# An antibody Fv against YfcL: a review of the interface

The target is the YfcL protein from Alteromonadaceae, or possibly one domain of it. The site is a mostly helical surface with a short adjoining loop, and the binder is an antibody Fv made of heavy and light variable domains. Every structure and binding effect described here is computed, and none has been measured.

Target sequence: MTEQQFIAYIEEIEQHFHQTVAEGSEQELFVSSYLNGHFDLMVSRALNLGIYSTEALDKAVRESLQQAFDNKELEPDDQQQVIRLWQRLNP

Starting design: VH: QLQLQESGPGLVKPSETLTLTCTVSGGSVSSLLVAWVWIRQPPGKGLEWIGHILYTGSSNYNPSLKSRVTVSVDTSKNQFSLKLNSVAATDTALYYCARRNFSSKQGVFDIWGQGTLVTVSS VL: QSALTQPASVSGSPGQSITISCTGTSSDPELMDRVSWYQQHPGKAPELMIYKAGKRASGVSDRFSGSKSGNTASLTISGLQAEDEADYYCSSVLKGGKVVFGGGTKLTVL

Co-folded model of the target and the binder:
């Protein structure tokens, strides 16, 4: 896809993160902030590499999250909430 | 402790294909926060980025070389490779493989191989 | 033609400070935010010195500092020493993910 199309896709997802900051419970803010950190890092990498693929970005985000889960950063229930949020933001 | 080592021919004839391999040791080529990179330096001249690849196969190349270059990764051998088609004398250079690390969010070339000289000559 | 322009050479005496400039031709306002600097001794691979315009890499002497202003990044080396004699390259990323290097600056310590 074009860079412009890729950036538009990114901005839609970021709008959801911003809405959660304004409207979310403490747990929703935690889950959203955690995912947002992984997402931002993978987006920055994709842009720096010139790799404009939503499929590649989805895979990178999922792998980044799985690595953090394997390091036991989150309890299993929190892990599942993060994955469900990503699935909702990235249909 | 991660180390990179270039290997391949030191001499290639004009119009032939140059193939170089970078072996990753002390770590895995299958790393999420890195890209694997080829950079070259003609004798007495500056550095030129050739291209890079993620262990998943996604790549990007210098537009000036894109029509002639392919970078690939072989996770089973812990290696990545450069193929440059239709070489000419202007492709004579010291070829480096490097790691581009995104842990700082800016991708920096934090580990380099020692380089391998490739001469294109009849 | 490099999108990043460096002087071909600079020189200084031991104990002096010198500055190497890296000027971009791109209109990207973030070009200099992404500048990194590499030192290359003869016969050796480049080594990362500075990233994000002004952050020192691990193990790099505080005699090395980086800064940016407008479309120019600068590497400053204070207290020059003979071992600082090397080639210095700036690097950044253009739109589309193209990595660019400056043409390099040869530092001579007199």
């Amino acid at each position: 896809m074009t860079e412009q199309q890729f950036i538009a896709y990114i901005e839609e997802i970021e709008q959801h993160f911003h809405q959660t900051v304004a409207e979310g419970s403490e747990q929703e803010l935690f889950v959203s902030s955690y995912l947002n950190g992984h997402f931002d890092l993978m987006v920055s990498r994709a842009l720096n590499l010139g790799i404009y693929s939503t499929e590649a970005l989805d895979k990178a985000v999922r792998e980044s999250l799985q690595q953090a889960f394997d390091n036991k950063e989150l309890e299993p229930d929190d892990q599942q909430q993060v994955i469900r949020l990503w699935q909702r933001l990235n249909p | 402790q991660l180390q990179l080592q270039e290997s391949g021919p030191g001499l290639v004839k004009p119009s032939e294909t140059l193939t170089l391999t970078c072996t990753v040791s002390g770590g895995s080529v299958s790393s999420l926060l890195v890209a694997w990179v080829w950079i070259r330096q003609p004798p007495g001249k500056g550095l030129e980025w050739i291209g890079h690849i993620l262990y998943t196969g996604s790549s990007n190349y210098n537009p000036s070389l894109k029509s002639r270059v392919t970078v690939s990764v072989d996770t089973s051998k812990n290696q990545f490779s450069l193929k440059l088609n239709s070489v000419a004398a202007t492709d004579t250079a010291l070829y480096y493989c490097a790691r581009r690390n995104f842990s700082s969010k800016q991708g920096v070339f934090d580990i380099w191989g020692q380089g391998t000289l490739v001469t294109v000559s009849s | 033609q490099s999108a990043l322009t460096q002087p071909a050479s600079v020189s200084g005496s031991p104990g002096q400070s010198i500055t190497i400039s890296c000027t971009g031709t791109s209109s990207d306002p973030e070009l200099m935010d992404r500048v990194s600097w590499y030192q290359q001794h003869p016969g050796k691979a480049p080594e990362l010195m500075i990233y994000k315009a002004g952050k020192r890499a691990s193990g790099v002497s505080d005699r090395f500092s980086g800064s940016k202003s407008g479309n120019t990044a600068s590497l400053t080396i204070s207290g020059l020493q003979a071992e600082d004699e090397a080639d210095y390259y700036c690097s950044s990323v253009l739109k589309g993910g193209k990595v660019v290097f400056g043409g390099g600056t040869k530092l001579t310590v007199l």

Numbering runs sequentially along each chain and follows no antibody scheme. In the starting model, the heavy loops gather around target R45, N48, L49 and I51 and reach out to target L41 and E63, while CDR-L3 meets target E3, N48 and Y52. Each mutant is made from, and compared with, the baseline, meaning the best design up to that point.

## CDR-H1 and CDR-L3

The first mutant changes L to K at heavy position 32, in CDR-H1. The leucine lies against target E63, S64 and Q67, and its backbone hydrogen-bonds to target R45. This mutant ranks far lower, and no reliable pose emerges for it. Although lysine might seem a partner for target E63, it probably pays for the loss of nonpolar packing and for bringing a positive charge near target R45.

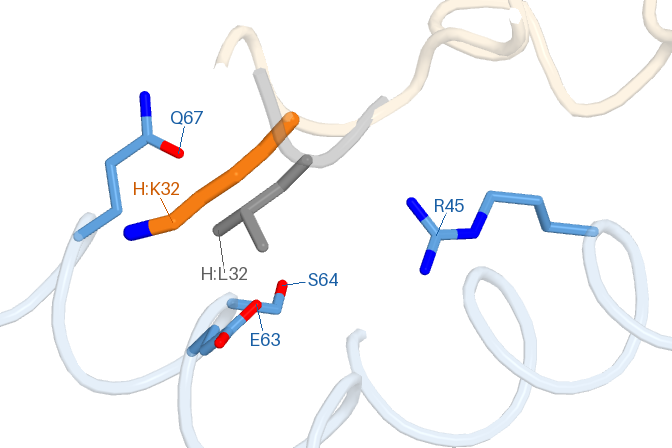
L to K at heavy position 32, with the old side chain in gray, the new one in orange, and target R45, E63, S64 and Q67 in blue. Only one of the repeated predictions is pictured each time, with dashes for its possible hydrogen bonds; the text goes by what most predictions agree on, which may be fewer bonds.

In CDR-L3, V to Q at light position 99 replaces a valine that has no consistent contact with the target. The substitution is predicted to boost binding greatly, and it enters the baseline. The glutamine has no consistent contact in this model either, and heavy T56 loses its packing against target K59. These contacts do not explain the gain.

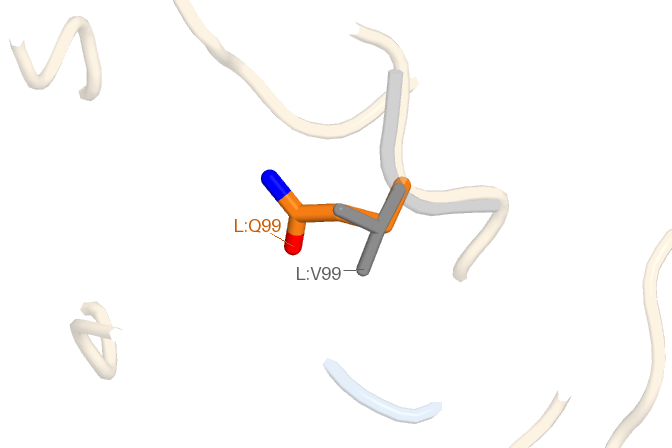
V to Q at light position 99, with no target residue near enough to be drawn.

## CDR-H2 beside target I51 and K59

Heavy S58 rests against target I51, and the next mutant changes S to L at that position. It ranks far worse than the baseline. The leucine still meets target I51 and heavy L32 gains contact with target Q67, but heavy L54 comes away from target R45. Leucine is a reasonable chemical match for isoleucine, so the cost may lie in how its bulk shifts the neighbors in this particular background.

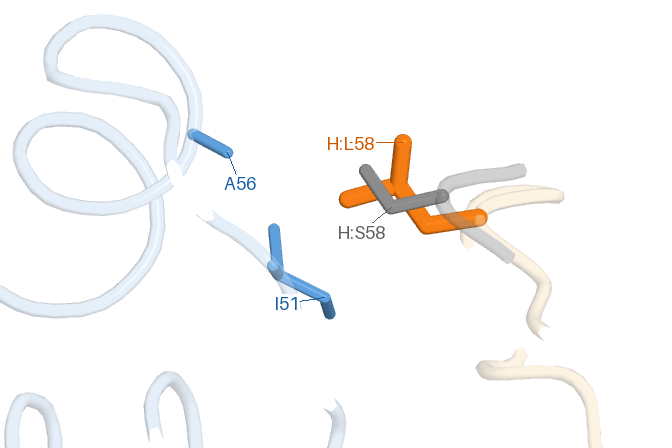
S to L at heavy position 58, beside target I51 and A56.

T to S at heavy position 56 removes a methyl group from a residue that only grazes target K59 and E63. The change is expected to reduce affinity sharply. The serine keeps just a faint contact with target K59. So small a contact change hardly accounts for the result, though threonine's branched side chain may help shape the loop.

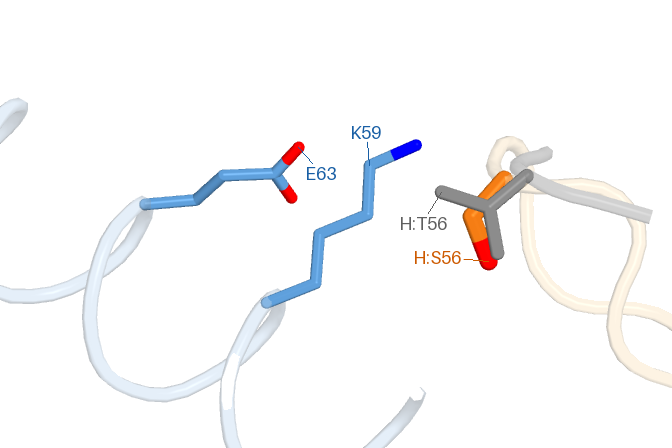
T to S at heavy position 56, near target K59 and E63.

## The loops surrounding target R45, N48 and L49

One mutant pairs L to F at heavy position 32 with N to Q at heavy position 60. In the baseline, the leucine contacts target M42, E63 and S64 and bonds through its backbone to target R45, while the asparagine hydrogen-bonds to the backbone of target L49. The pair ranks much lower, and the Fv cannot be placed with confidence. The ring may crowd the helices, or the longer amide may overshoot its partner, but the two effects cannot be separated.

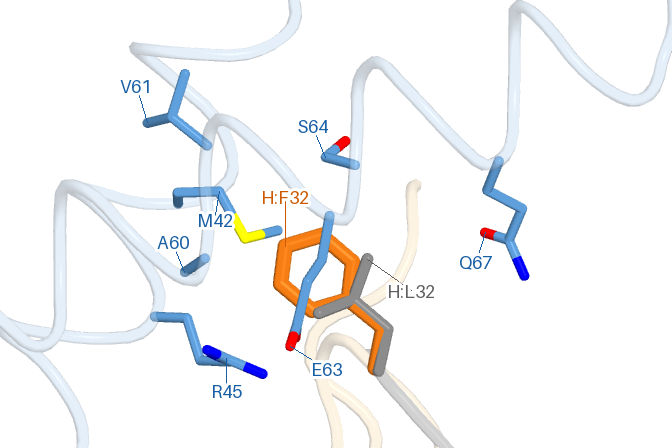
L to F at heavy position 32, laid onto the baseline pose among target M42, R45, E63, S64 and Q67.

Another combines A to S at heavy position 35, R to K at heavy position 100 and K to G at heavy position 105. The alanine touches target L49, and the arginine hydrogen-bonds to both the backbone and side chain of target N48. Heavy K105 leans on target L41 and makes a backbone hydrogen bond to target S44. Together the substitutions are expected to enhance affinity, and all three are carried forward.

Heavy S35 stays against target L49, heavy K100 keeps the bond to the side chain of target N48, and heavy G105 only brushes target S44. Heavy L32 also picks up target Q67. Lysine's smaller tip may fit more easily beside target N48, although no single substitution can take the credit.

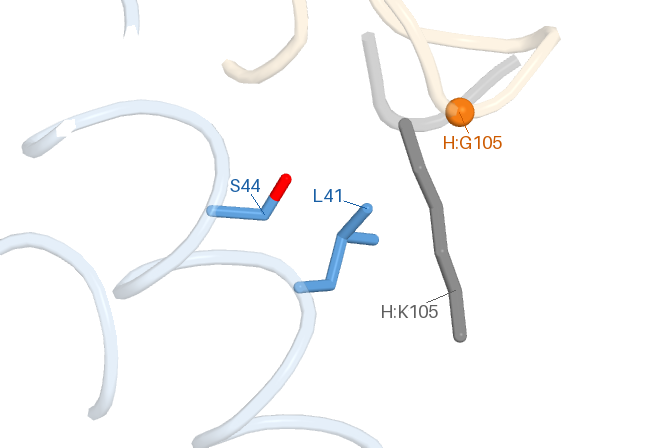
K to G at heavy position 105, with target L41 and S44.

L to F at heavy position 54 alters a CDR-H2 residue nestled among target R45, L49 and I51. The mutant ranks lower. Its model adopts a different pose, with the phenylalanine against target L29, F30 and S33. The move suggests that the original niche suits leucine better than a broad, rigid ring.

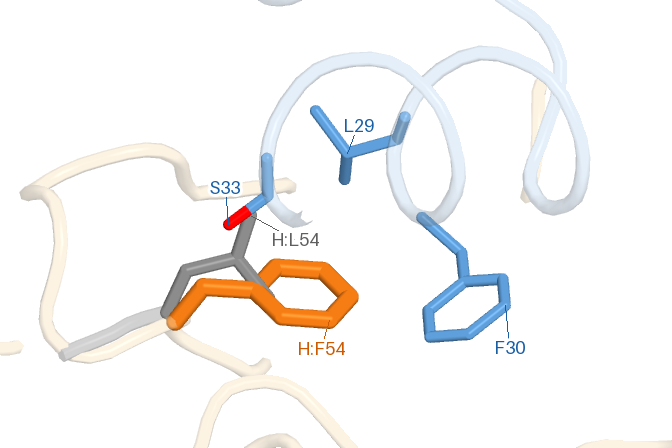
L to F at heavy position 54, with the old binder laid onto the new pose beside target L29, F30 and S33.

Light G96, in CDR-L3, makes a backbone hydrogen bond to target Y52. Changing G to F at this position is predicted to diminish binding substantially. The pose changes, and the phenylalanine makes only glancing contact with target L49. Glycine may allow a backbone shape or a close approach that a large side chain rules out.

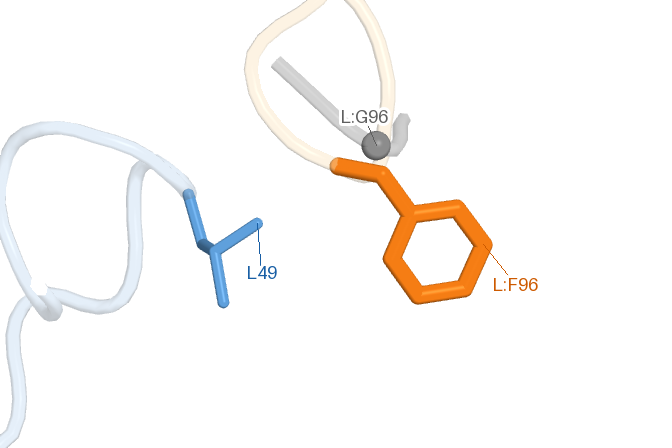
G to F at light position 96, with the old binder laid onto the new pose near target L49.

The next mutant carries H to L at heavy position 52, F to V at heavy position 102 and K to I at light position 95. The histidine touches target L49 and hydrogen-bonds to its backbone, the phenylalanine covers target R45, N48 and L49, and the lysine lies against target E3. This combination ranks far worse and yields no dependable pose. Leucine cannot make the histidine's hydrogen bond, valine covers less surface, and isoleucine removes a charge near an acidic residue. Any of these could contribute.

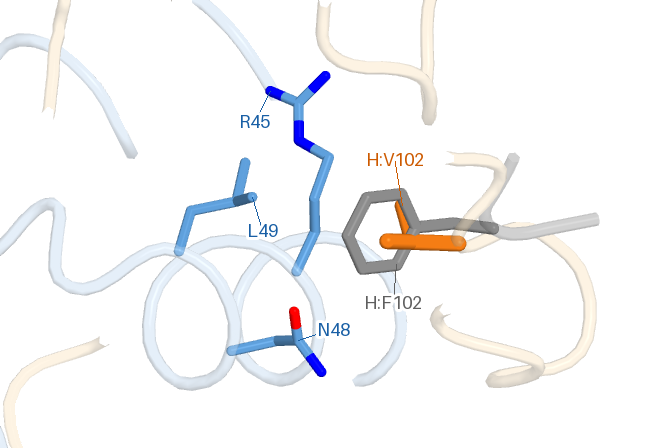
F to V at heavy position 102, laid onto the baseline pose with target R45, N48 and L49.

F to N at heavy position 102 changes that same CDR-H3 contact with target R45, N48 and L49, this time alone. It is expected to hurt considerably, and the binding geometry becomes uncertain. The likely reason is that a small polar amide cannot replace a ring spread over the target's leucine and the nonpolar stem of its arginine.

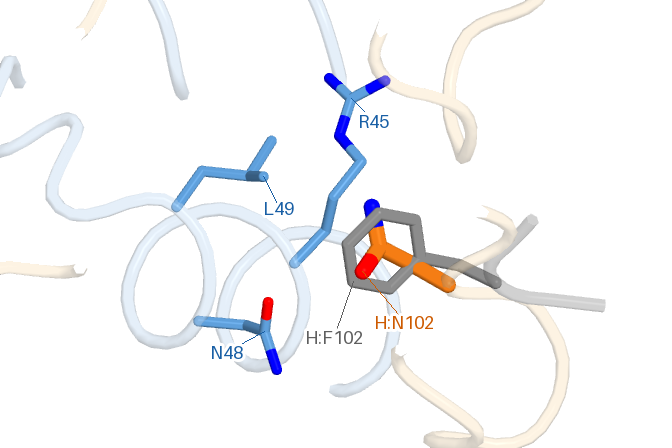
F to N at heavy position 102, laid onto the baseline pose with target R45, N48 and L49.

## The heavy loops and the flanks of the site

L to P at heavy position 33 comes with S to T at heavy position 59 and K to D at heavy position 100. The leucine contacts target L41, the serine skims target I51, and the lysine hydrogen-bonds to target N48. The result ranks far lower, with no trustworthy pose. Proline may distort CDR-H1, and aspartate has neither lysine's reach nor its ability to donate a hydrogen bond. Each substitution's share remains unknown.

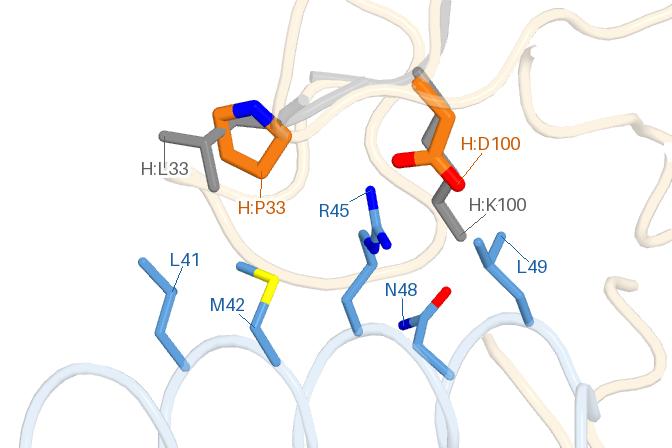
L to P at heavy position 33 and K to D at heavy position 100, laid onto the baseline pose with target L41, M42, R45, N48 and L49.

Within CDR-H2, a mutant joins L to I at heavy position 54, T to R at heavy position 56 and S to G at heavy position 59. The leucine sits among target R45, L49 and I51, the threonine meets target K59 in this baseline, and the serine lightly touches target I51. The set is predicted to diminish binding severely, and the model settles on no clear placement. Possible causes include repulsion between the new arginine and target K59, a poorer fit for isoleucine's branching, and a loop loosened by glycine.

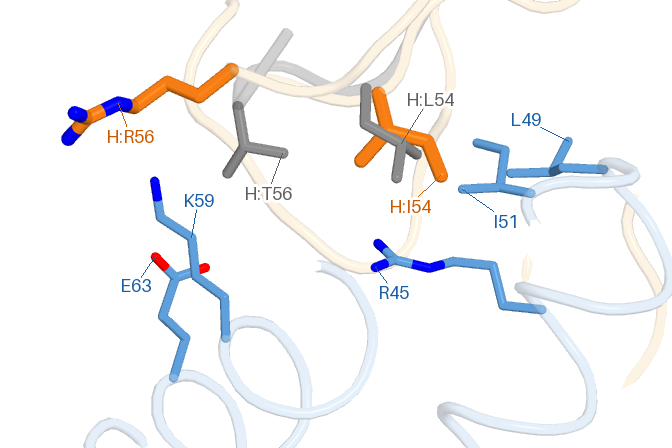
L to I at heavy position 54 and T to R at heavy position 56, laid onto the baseline pose with target R45, L49, I51, K59 and E63.

S to L at heavy position 58 now appears alongside G to K at heavy position 105, which restores the starting residue there. Beforehand, the serine contacts target I51 and the glycine scarcely reaches target S44. This mutant ranks higher and becomes the baseline. Heavy L58 lies against target I51, while heavy K105 runs along target D40 and L41 and forms a salt bridge with the aspartate. Light K95 loses its contact with target E3.

The salt bridge is a plausible source of the gain, but the pairing leaves that open. This design differs from the earlier heavy L58 mutant only by heavy S35 and K100, so those two jointly are predicted to help when the leucine is present.

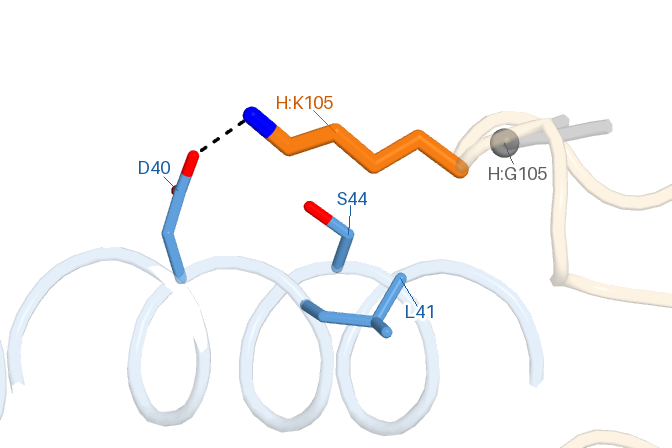
G to K at heavy position 105, with target D40, L41 and S44.

N to H at heavy position 60 and K to L at heavy position 105 alter two polar contacts. The asparagine bonds to the backbone of target L49, and the lysine pairs with target D40 while touching target L41. The substitutions are expected to reduce affinity markedly. Heavy H60 rests on target G50 without the hydrogen bond, heavy L105 retains only target L41, and heavy L32 loses target A60. Packing alone apparently fails to make up for the two polar interactions, though either loss could dominate.

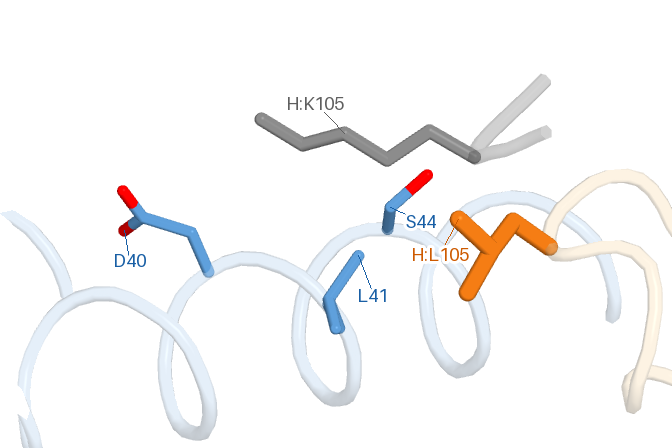
K to L at heavy position 105, with target D40, L41 and S44.

Another CDR-H2 mutant changes L to Y at heavy position 54, Y to H at heavy position 55 and N to D at heavy position 60. The leucine contacts target R45, L49 and I51, the tyrosine hydrogen-bonds to target E63, and the asparagine bonds to the backbone of target L49. It ranks much worse, and its pose is unresolved. A ring at heavy position 54 may again fit poorly, histidine may fall short of target E63, and aspartate cannot donate a hydrogen bond to a backbone carbonyl.

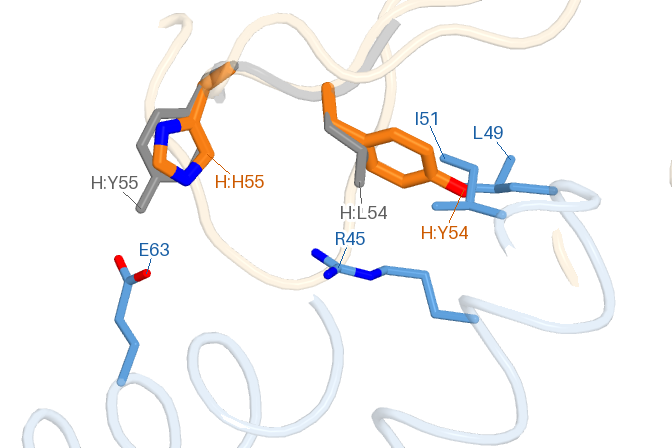
L to Y at heavy position 54 and Y to H at heavy position 55, laid onto the baseline pose with target R45, L49, I51 and E63.

L to P at heavy position 32 is paired with V to F at light position 93. The leucine spans target M42, A60, E63, S64 and Q67, with its backbone bonded to target R45, and the valine touches target N48. The pair is expected to hurt a great deal. Proline keeps the backbone bond but packs only against target Q67, while the phenylalanine stays on target N48. Heavy L58 gains contact with target A56, and light Q99 gains a hydrogen bond to target N48. These additions seem insufficient to offset the lost leucine packing or possible crowding by the ring.

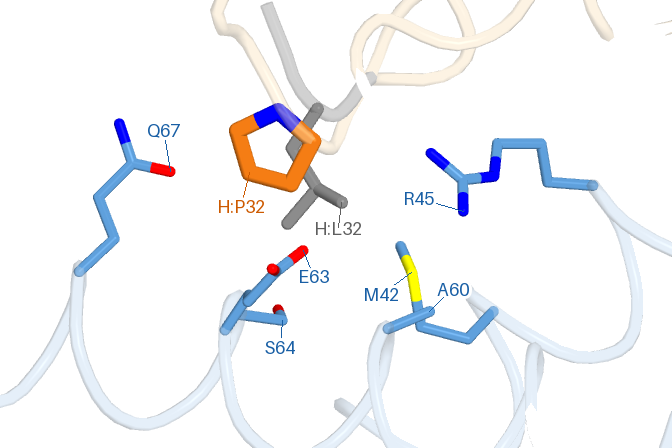
L to P at heavy position 32, with target M42, R45, A60, E63, S64 and Q67.

## The interface as a whole

The best design overall carries V to Q at light position 99, A to S at heavy position 35, S to L at heavy position 58 and R to K at heavy position 100. It ranks far higher than the start, and its interface is predicted with confidence. In this model, light Q99 hydrogen-bonds to the backbone of target N48, and the backbone of heavy Q106 bonds to the same residue.

Final design: VH: QLQLQESGPGLVKPSETLTLTCTVSGGSVSSLLVSWVWIRQPPGKGLEWIGHILYTGLSNYNPSLKSRVTVSVDTSKNQFSLKLNSVAATDTALYYCARKNFSSKQGVFDIWGQGTLVTVSS VL: QSALTQPASVSGSPGQSITISCTGTSSDPELMDRVSWYQQHPGKAPELMIYKAGKRASGVSDRFSGSKSGNTASLTISGLQAEDEADYYCSSVLKGGKQVFGGGTKLTVL

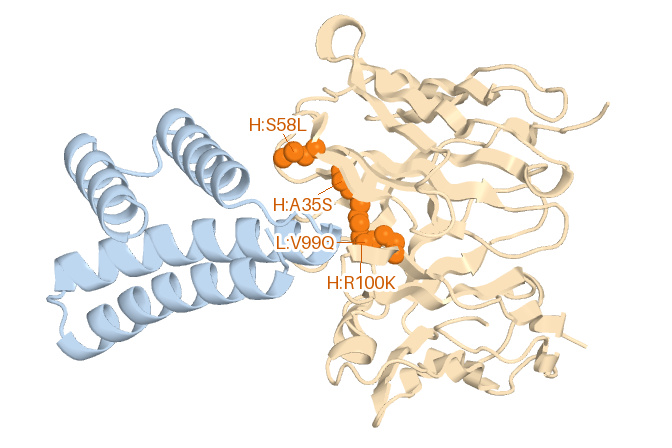
The whole final complex, with the target in pale blue, the binder in pale orange, and side chains that differ from the start as orange spheres.

The predictions favor closely fitted nonpolar cover over target R45, L49 and I51, supplied by phenylalanine at heavy position 102 and leucine at heavy position 54, with heavy L32 against the neighboring helical surface. Around this cover they favor hydrogen-bond donors of suitable length: heavy H52 and N60 for the backbone of target L49, heavy K100 and light Q99 for target N48, and heavy Y55 for target E63. Heavy K105 offers both a charge for target D40 and a nonpolar stem for target L41. Of these polar residues, only light Q99 is tested alone, and its predicted benefit appears before its contact does.

The predictions also favor keeping glycine at light position 96 and threonine at heavy position 56, whereas leucine at heavy position 58 ranks well only in combination. They argue against a ring at heavy position 54 or light position 96, a positive charge at heavy position 32, and a small polar residue at heavy position 102. Combinations that remove the donors or put proline in CDR-H1 also rank poorly.